# Side-chain swaps in a nanobody against an LprI-like domain

The starting design was a 116-residue nanobody (VHH) set against a mostly helical site on the lysozyme inhibitor LprI-like N-terminal domain-containing protein of a Gemmatimonadota bacterium. None of these binders was made or assayed; all structures and binding effects are predictions.

Target sequence: MVRHVLVTLLLLPSGVTAQEAPSRACADAKTTVDMERCASRVLAEAKSNLSKYLHEARRVTTNRALLDSAQAAWERYRDLTCRAAGRQHVDILNCLSALTRRRVRELYDHYLTGTKTGVPPPNE

Starting nanobody: QVQLQESGGGLVQAGGSLRLSCVASGRTSSLGEMVWFRQAPGKERKFVAAIDGDDTYYAESVKGRFTISRDNAKNTVHLQMNSLKPEDTAVYYCHSVDEETGEEYWGKGTQVTVSS

Computed backbone of the complex, before any changes:
């Protein structure tokens, strides 16, 4: 009983389930170009979510300069991490998407949880 | 509501150069990465190069020969293609995805033919 509940909660860390479910085009991608198109669309969606949650975090923080500096540093980290040696373009896009979704959860957890923001948690 | 249009293709001898352009018009402010693909006759369309902000990416087959760049004032992306080979013969397509709507856009393509 307790272990089943704990395993389920542990298997739903903020990074894993919130970032599932690329579009049906990704599920049906058979060609290299369709994989590239799907990865591009998933990244675009992740970036759109980041922009929205960052906007909300900037509205509530008492120190926008610190938030903006942290975000710039995080963007450099993301870009370097995903462009590390040898990856094909589709792999880079998938890496960028995963880190971007993780950042959305971090912004939500650090700035937007709690009463009265009205901002929903990121999708799981 | 976005239109992409390629230009600059043509016939060139091996070892030559061409410069492709992709002009974006319409509601372009939410476009993400700008990507060049190419498709040779009878083959699948393949990635060539991409630019996202200041970051550039290249397929291994074109590194050192092709350079992607952006002119933001003109909403134009360029692909400078040097040391062209017959294997570069293809229709070249420009592609992007709108980050707000998820809608993807393609140009109609421009033919590049490299003769041996």
């Amino acid at each position: 009983m307790v272990r089943h509940v704990l395993v389920t909660l542990l298997l739903l860390p903020s990074g894993v389930t919130a970032q599932e479910a690329p579009s049906r085009a990704c599920a049906d991608a058979k060609t290299t170009v369709d994989m590239e198109r799907c990865a591009s669309r998933v990244l675009a969606e992740a970036k759109s979510n980041l922009s929205k949650y960052l906007h909300e975090a900037r509205r509530v923080t008492t120190n926008r300069a610190l938030l903006d500096s942290a975000q710039a540093a995080w963007e450099r980290y993301r870009d370097l991490t995903c462009r590390a040696a040898g990856r094909q373009h589709v792999d880079i896009l998938n890496c960028l998407s995963a880190l971007t979704r993780r950042r959305v959860r971090e912004l939500y957890d650090h700035y937007l949880t709690g009463t009265k923001t009205g901002v929903p948690p990121p999708n799981e | 509501q976005v239109q992409l249009q390629e230009s600059g293709g043509g016939l060139v001898q091996a070892g030559g150069s061409l410069r492709l352009s992709c002009v974006a018009s319409g509601r372009t402010s939410s476009l993400g990465e700008m990507v060049w693909f190419r498709q040779a006759p009878g083959k699948e369309r393949k990635f060539v190069a991409a630019i996202d902000g200041d970051d550039t990416y290249y397929a291994e087959s074109v590194k050192g020969r092709f350079t992607i760049s952006r002119d933001n004032a003109k909403n134009t992306v360029h692909l400078q293609m040097n040391s062209l080979k017959p294997e570069d013969t293809a229709v070249y397509y420009c592609h992007s995805v709108d980050e707000e709507t998820g809608e993807e856009y393609w140009g109609k393509g421009t033919q590049v033919t490299v003769s041996s």

Numbering runs sequentially along each chain and follows no antibody scheme. In CDR3, V97 lay against target S40, R41 and A44, while E99 and E104 formed salt bridges with target K47 and R37. In CDR2, D52 paired with target K47, D55 paired with target R83, and Y57 rested on target R83, H89 and I92. CDR1 residue E33 hydrogen-bonded to target H89, and the framework added contacts with target T32, V33, E36, R37 and H89.

Each design was built on and compared with the template, meaning the best design up to that point. All swaps are in the nanobody.

1. E99L was predicted to bind more weakly. The CDR3 glutamate had lain against target A44 and K47, with a salt bridge to K47 and a backbone hydrogen bond to S48. The variant could not be placed reliably, but leucine cannot pair with lysine, so the missing charge is a likely cause.

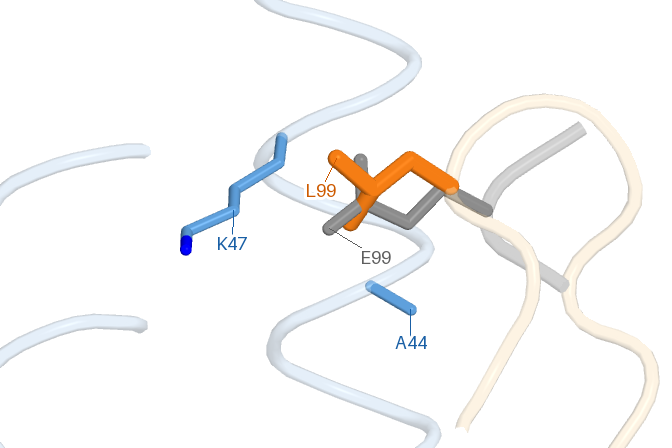
E99L beside target A44 and K47, with the old side chain gray, the new one orange and target residues blue. These views use one predicted model apiece and draw its polar contacts as dashes; the text goes by what most predictions agree on, which may be fewer bonds.

2. E33L, E99L and E100S together were disfavored by the calculation. E100 had only grazed target S48, but the leucines removed the groups that bonded to target H89 and K47. No dependable binding mode emerged, and the extra swaps did not rescue E99L.

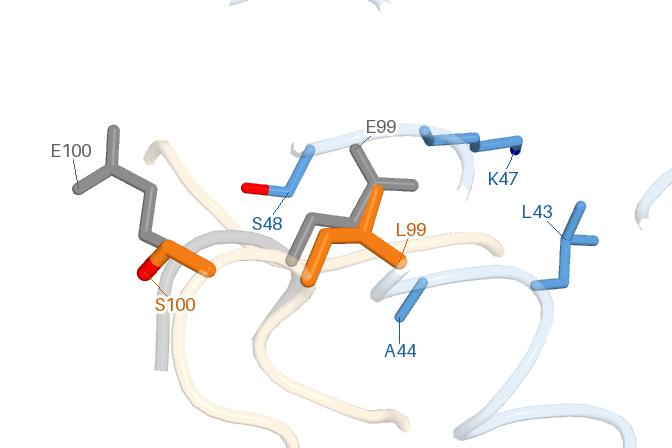
E99L and E100S overlaid on the template's pose, near target A44, K47 and S48.

3. The pair E33F and E99S was expected to hurt. Phenylalanine cannot reproduce the hydrogen bond to target H89, and serine, though polar, offers target K47 no charge. With the pose uncertain, either loss could have been responsible.

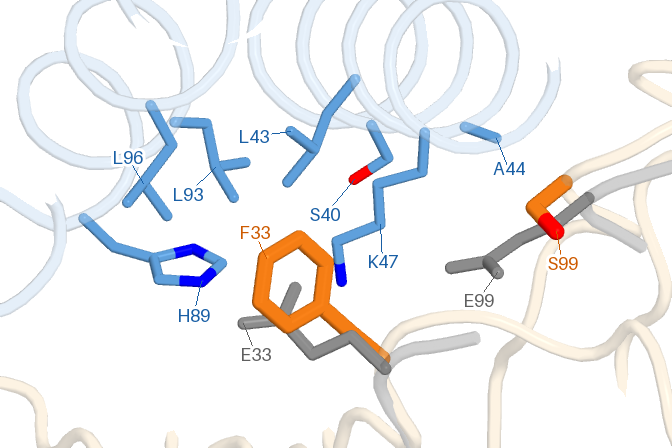
E33F and E99S overlaid on the template's pose, near target A44, K47 and H89.

4. Y57G was predicted to be harmful. The tyrosine had covered target R83, H89 and I92, and without it the nanobody found no convincing position. Glycine presumably left that patch bare and may also have loosened CDR2.

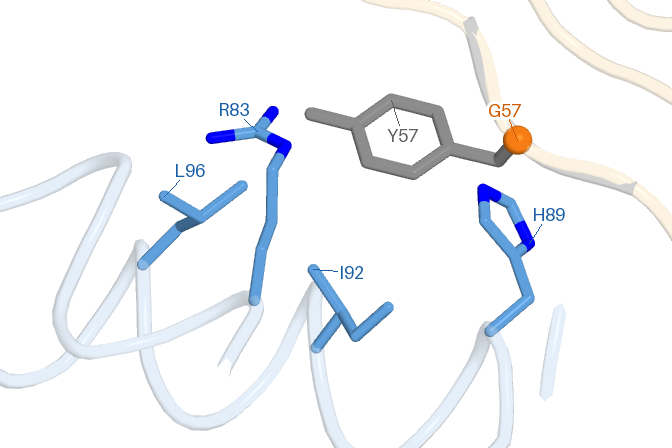
Y57G overlaid on the template's pose, near target R83, H89 and I92.

5. D52E with G102I was favored by the calculation. The longer acid at 52 kept the salt bridge to target K47. Where glycine had merely brushed target R41, isoleucine lay across R41, A44 and E45, whose methyl and methylene groups suit a nonpolar partner. That packing is a plausible source of the gain, though neither swap was tried alone. Both entered the template.

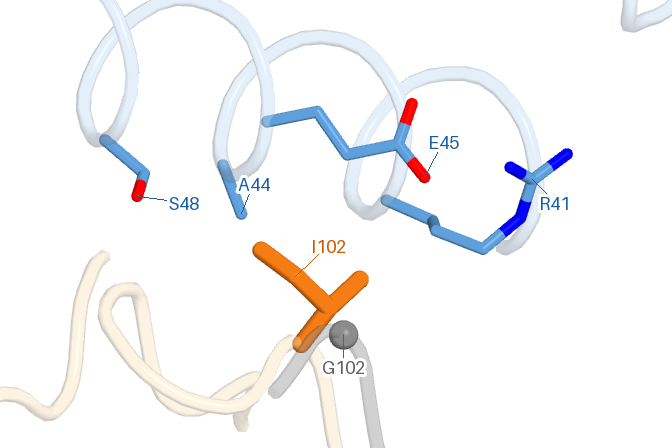
G102I against target R41, A44 and E45.

6. V97I, D98E and E104I were together predicted to bind much more weakly, and gave no trustworthy pose. D98 had hardly reached target A44. Isoleucine at 104 gave up the salt bridge to target R37, while a larger residue at 97 may have crowded target S40 and A44.

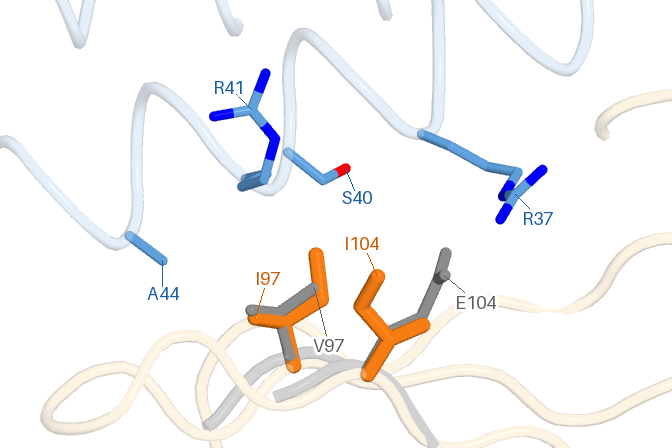
V97I and E104I overlaid on the template's pose, near target R37, S40 and A44.

7. The calculation strongly disfavored E52Q, Y57R and D98N in combination. The swaps neutralized a partner of target K47, removed an acid near target A44, and put a positive charge where tyrosine had touched target R83. Repulsion from this basic surface is a reasonable guess, but the variant's placement was too uncertain to show it.

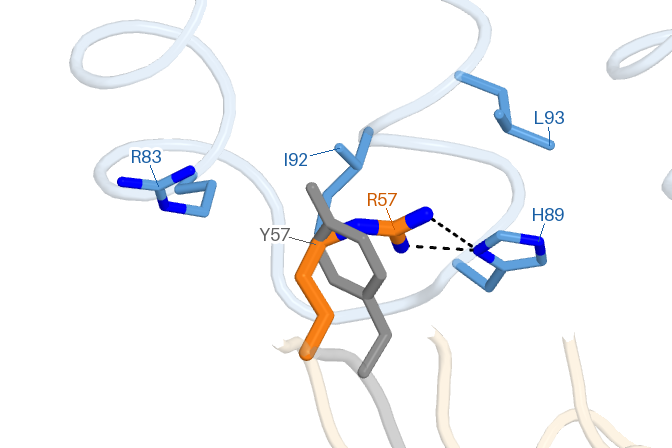
Y57R near target R83, H89 and I92.

8. E99I with I102H was expected to hurt badly. One swap again removed an acid from target K47, and the other put a polar ring where isoleucine had packed on target R41, A44 and E45. No reliable pose was found, and their shares of the loss are unknown.

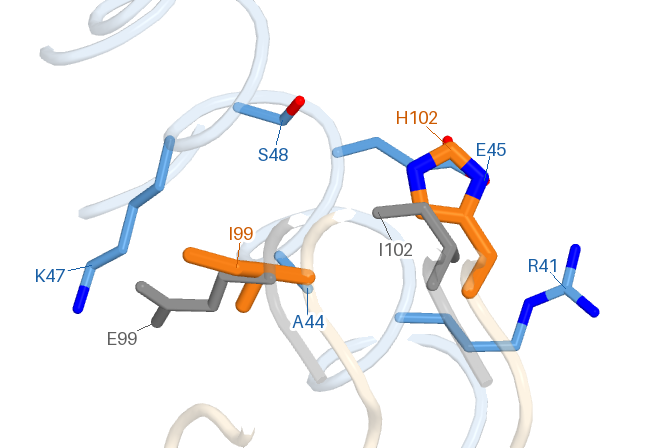
I102H and E99I near target R41, A44, E45 and K47.

9. Y57L was predicted to bind much more tightly. Leucine kept tyrosine's packing on target H89 and I92 but no longer touched R83. Nanobody E52 gained a salt bridge to that arginine and E104 gained packing on target R37, while nanobody A50 lost contact with H89. Leucine probably satisfied the nonpolar patch while freeing R83 to pair with the acid. It was carried into the template.

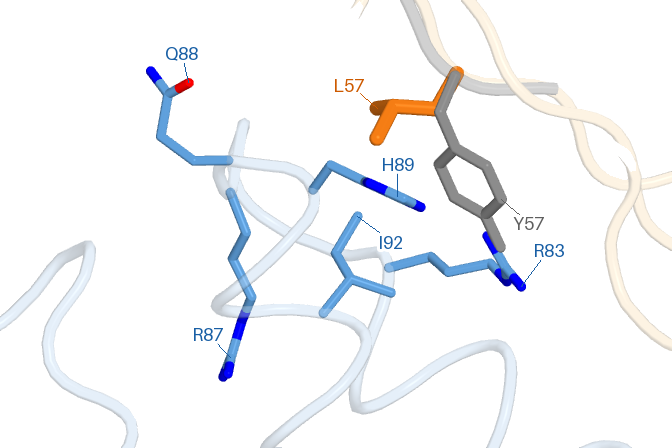
Y57L beside target R83, H89 and I92.

10. S30G was predicted to be harmless, with no clear gain. Neither serine nor glycine at this CDR1 position made lasting contact with the target, and the template stayed as it was.

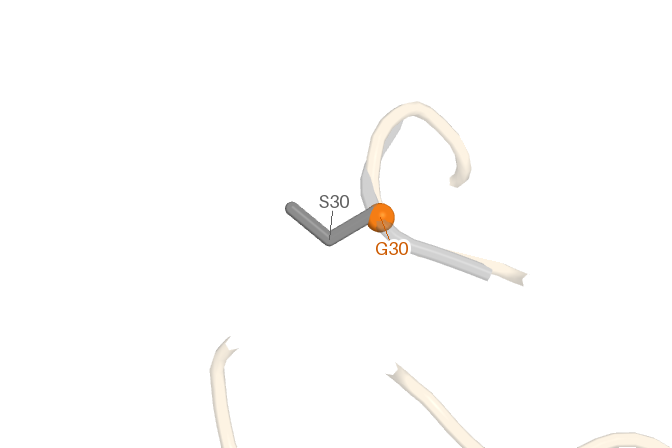
S30G, with no target residue near enough to draw.

11. Combining S29F, S30G and D55Y was predicted to be helpful. The old aspartate had paired with target R83 but sat close to the like charge of target D79. Tyrosine packed on both, trading the salt bridge for broader contact and relief from repulsion. Positions 29 and 30 made no steady target contact before or after, so D55Y is the likeliest contributor, although an indirect effect of S29F remains possible. All three joined the template.

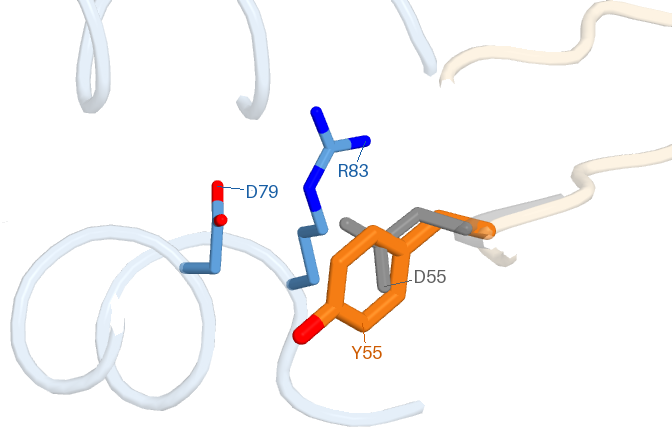
D55Y against target D79 and R83.

12. E33L with V97N was strongly disfavored by the calculation, which settled on no clear pose. Leucine forfeited the hydrogen bond to target H89, and asparagine brought a polar amide to where valine had fitted against target S40 and A44. Either could have been costly.

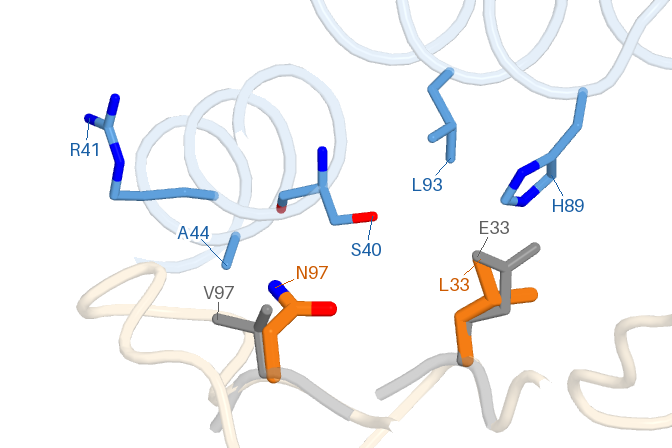
V97N and E33L overlaid on the template's pose, near target S40, A44 and H89.

13. L57F was expected neither to help nor to hurt. Phenylalanine kept target H89 and I92 and also reached Q88. Nanobody F47 gained contact with target E36, and A50 replaced nanobody V35 against H89. Since a ring was tolerated, tyrosine's earlier disadvantage may have come from its hydroxyl or its placement against target R83 more than from its bulk. The template kept leucine.

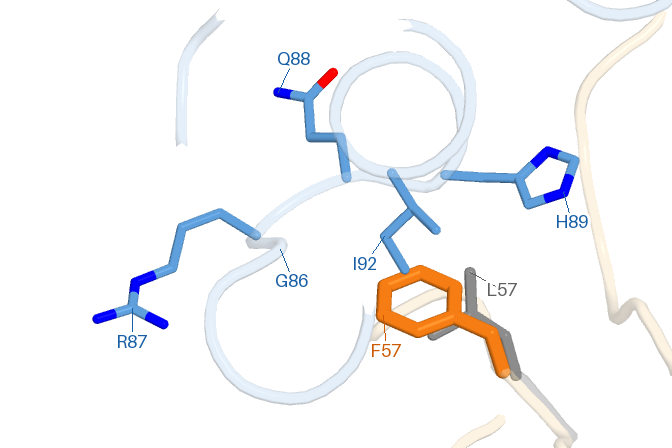
L57F beside target Q88, H89 and I92.

14. Y55N, I102E and E104D were jointly predicted to be very harmful. They removed the ring from target D79 and R83, introduced an acid near target E45, and shortened the partner of target R37. Each is a plausible liability, but the new contacts could not be modelled with confidence.

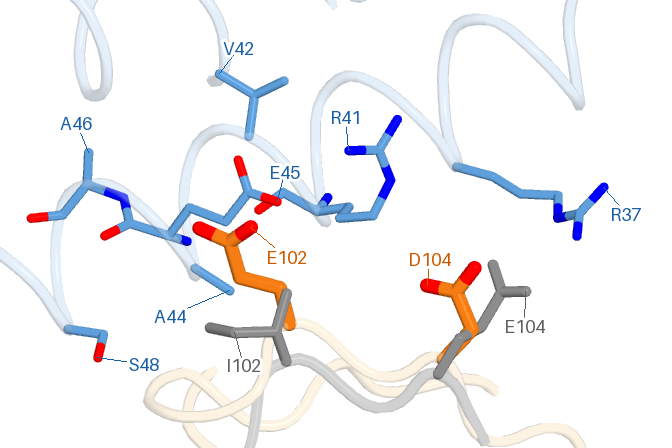
I102E and E104D overlaid on the template's pose, near target R37, R41 and E45.

15. Y55W was predicted to bind about as tightly as the template. Tryptophan packed on target D79 and R83 as tyrosine had, and added a hydrogen bond to D79 that brought no evident benefit. Either ring appeared to serve, and tyrosine stayed.

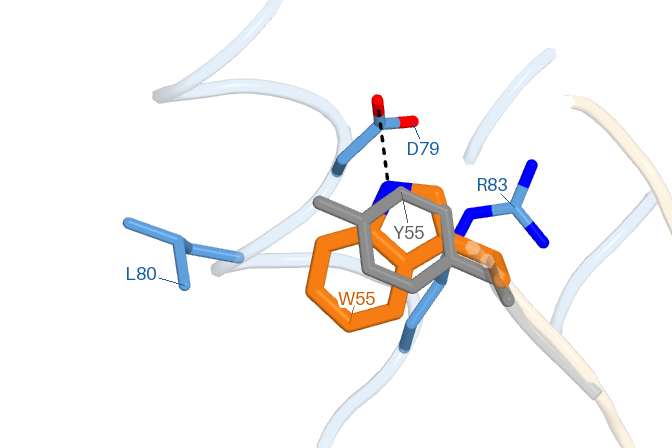
Y55W against target D79 and R83.

16. Y55D with E99R was expected to hurt severely. Aspartate returned a negative charge to the vicinity of target D79, and arginine turned the attraction to target K47 into a potential repulsion. Like charges may explain the result, though no credible pose was available to check.

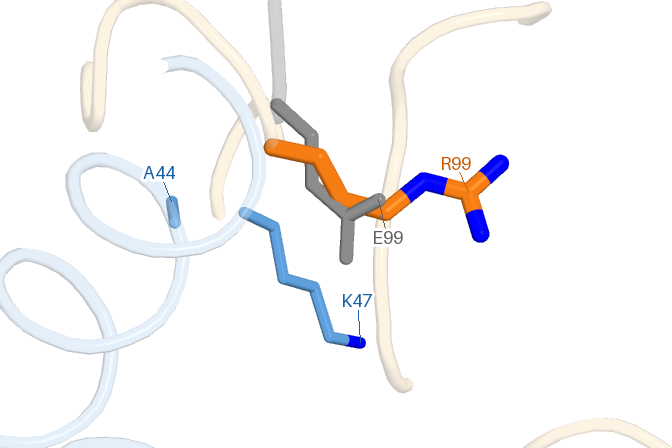
E99R overlaid on the template's pose, near target A44 and K47.

17. The set E33Q, Y55D and I102A was predicted to bind far more weakly. Glutamine still hydrogen-bonded to target H89 and added a bond to target S40, but lost glutamate's packing on H89, which nanobody A50 now touched. Aspartate regained both the salt bridge to target R83 and the unfavorable closeness to D79. Alanine kept target E45 but let go of R41 and A44. The new polar bonds apparently did not offset the combined losses.

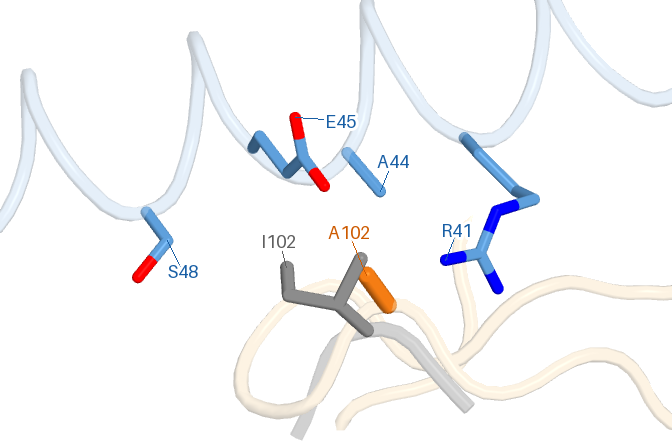
I102A near target R41, A44 and E45.

18. E33A was predicted to be very harmful. Glutamate had both hydrogen-bonded to and packed on target H89, whereas alanine made no sustained contact. Nanobody A50 moved into contact with H89, but E104 lost its packing on target R37. So large a penalty from one swap suggests that E33 anchored the interface.

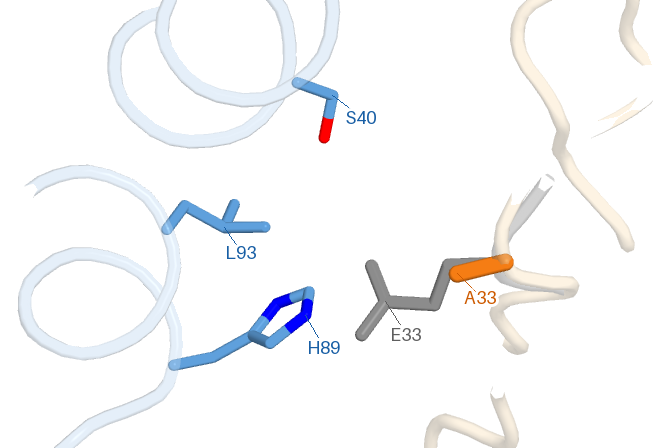
E33A near target S40, H89 and L93.

The best design overall was design 11, carrying S29F, S30G, D52E, D55Y, Y57L and G102I. It was predicted to bind much more tightly than the start, with a confidently modelled interface.

Its sequence: QVQLQESGGGLVQAGGSLRLSCVASGRTFGLGEMVWFRQAPGKERKFVAAIEGDYTLYAESVKGRFTISRDNAKNTVHLQMNSLKPEDTAVYYCHSVDEETIEEYWGKGTQVTVSS

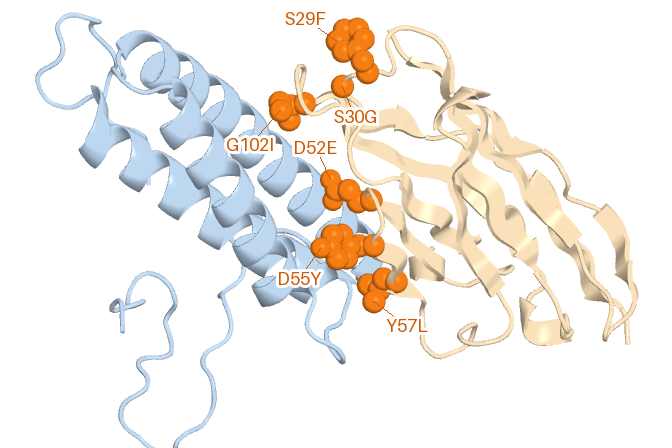
The whole complex, with the target pale blue, the nanobody pale orange and side chains that differ from the start as orange spheres.

Against this target, the predictions favor acids facing the basic residues, with nonpolar packing between them. Nanobody E52 paired with target K47 and R83, E99 with K47, and E104 with R37, while E33 held target H89. Single swaps support keeping E33 and E99; the case for E52 and E104 rests on contacts and combined swaps.

For packing, the predictions favor leucine or phenylalanine at nanobody position 57 against target H89 and I92, and tyrosine or tryptophan at 55 over target D79 and R83. With less direct evidence, they favor valine at 97 and isoleucine at 102 around target A44. Nanobody V35, F37, F47, R45 and W106 supplied further packing and were never varied.

The predictions argue against trimming positions 33 or 57 to very small residues and against removing the charge at 99. Acids near target D79 or E45, and arginines facing target K47 or R83, also look worth avoiding, though these were introduced only alongside other swaps.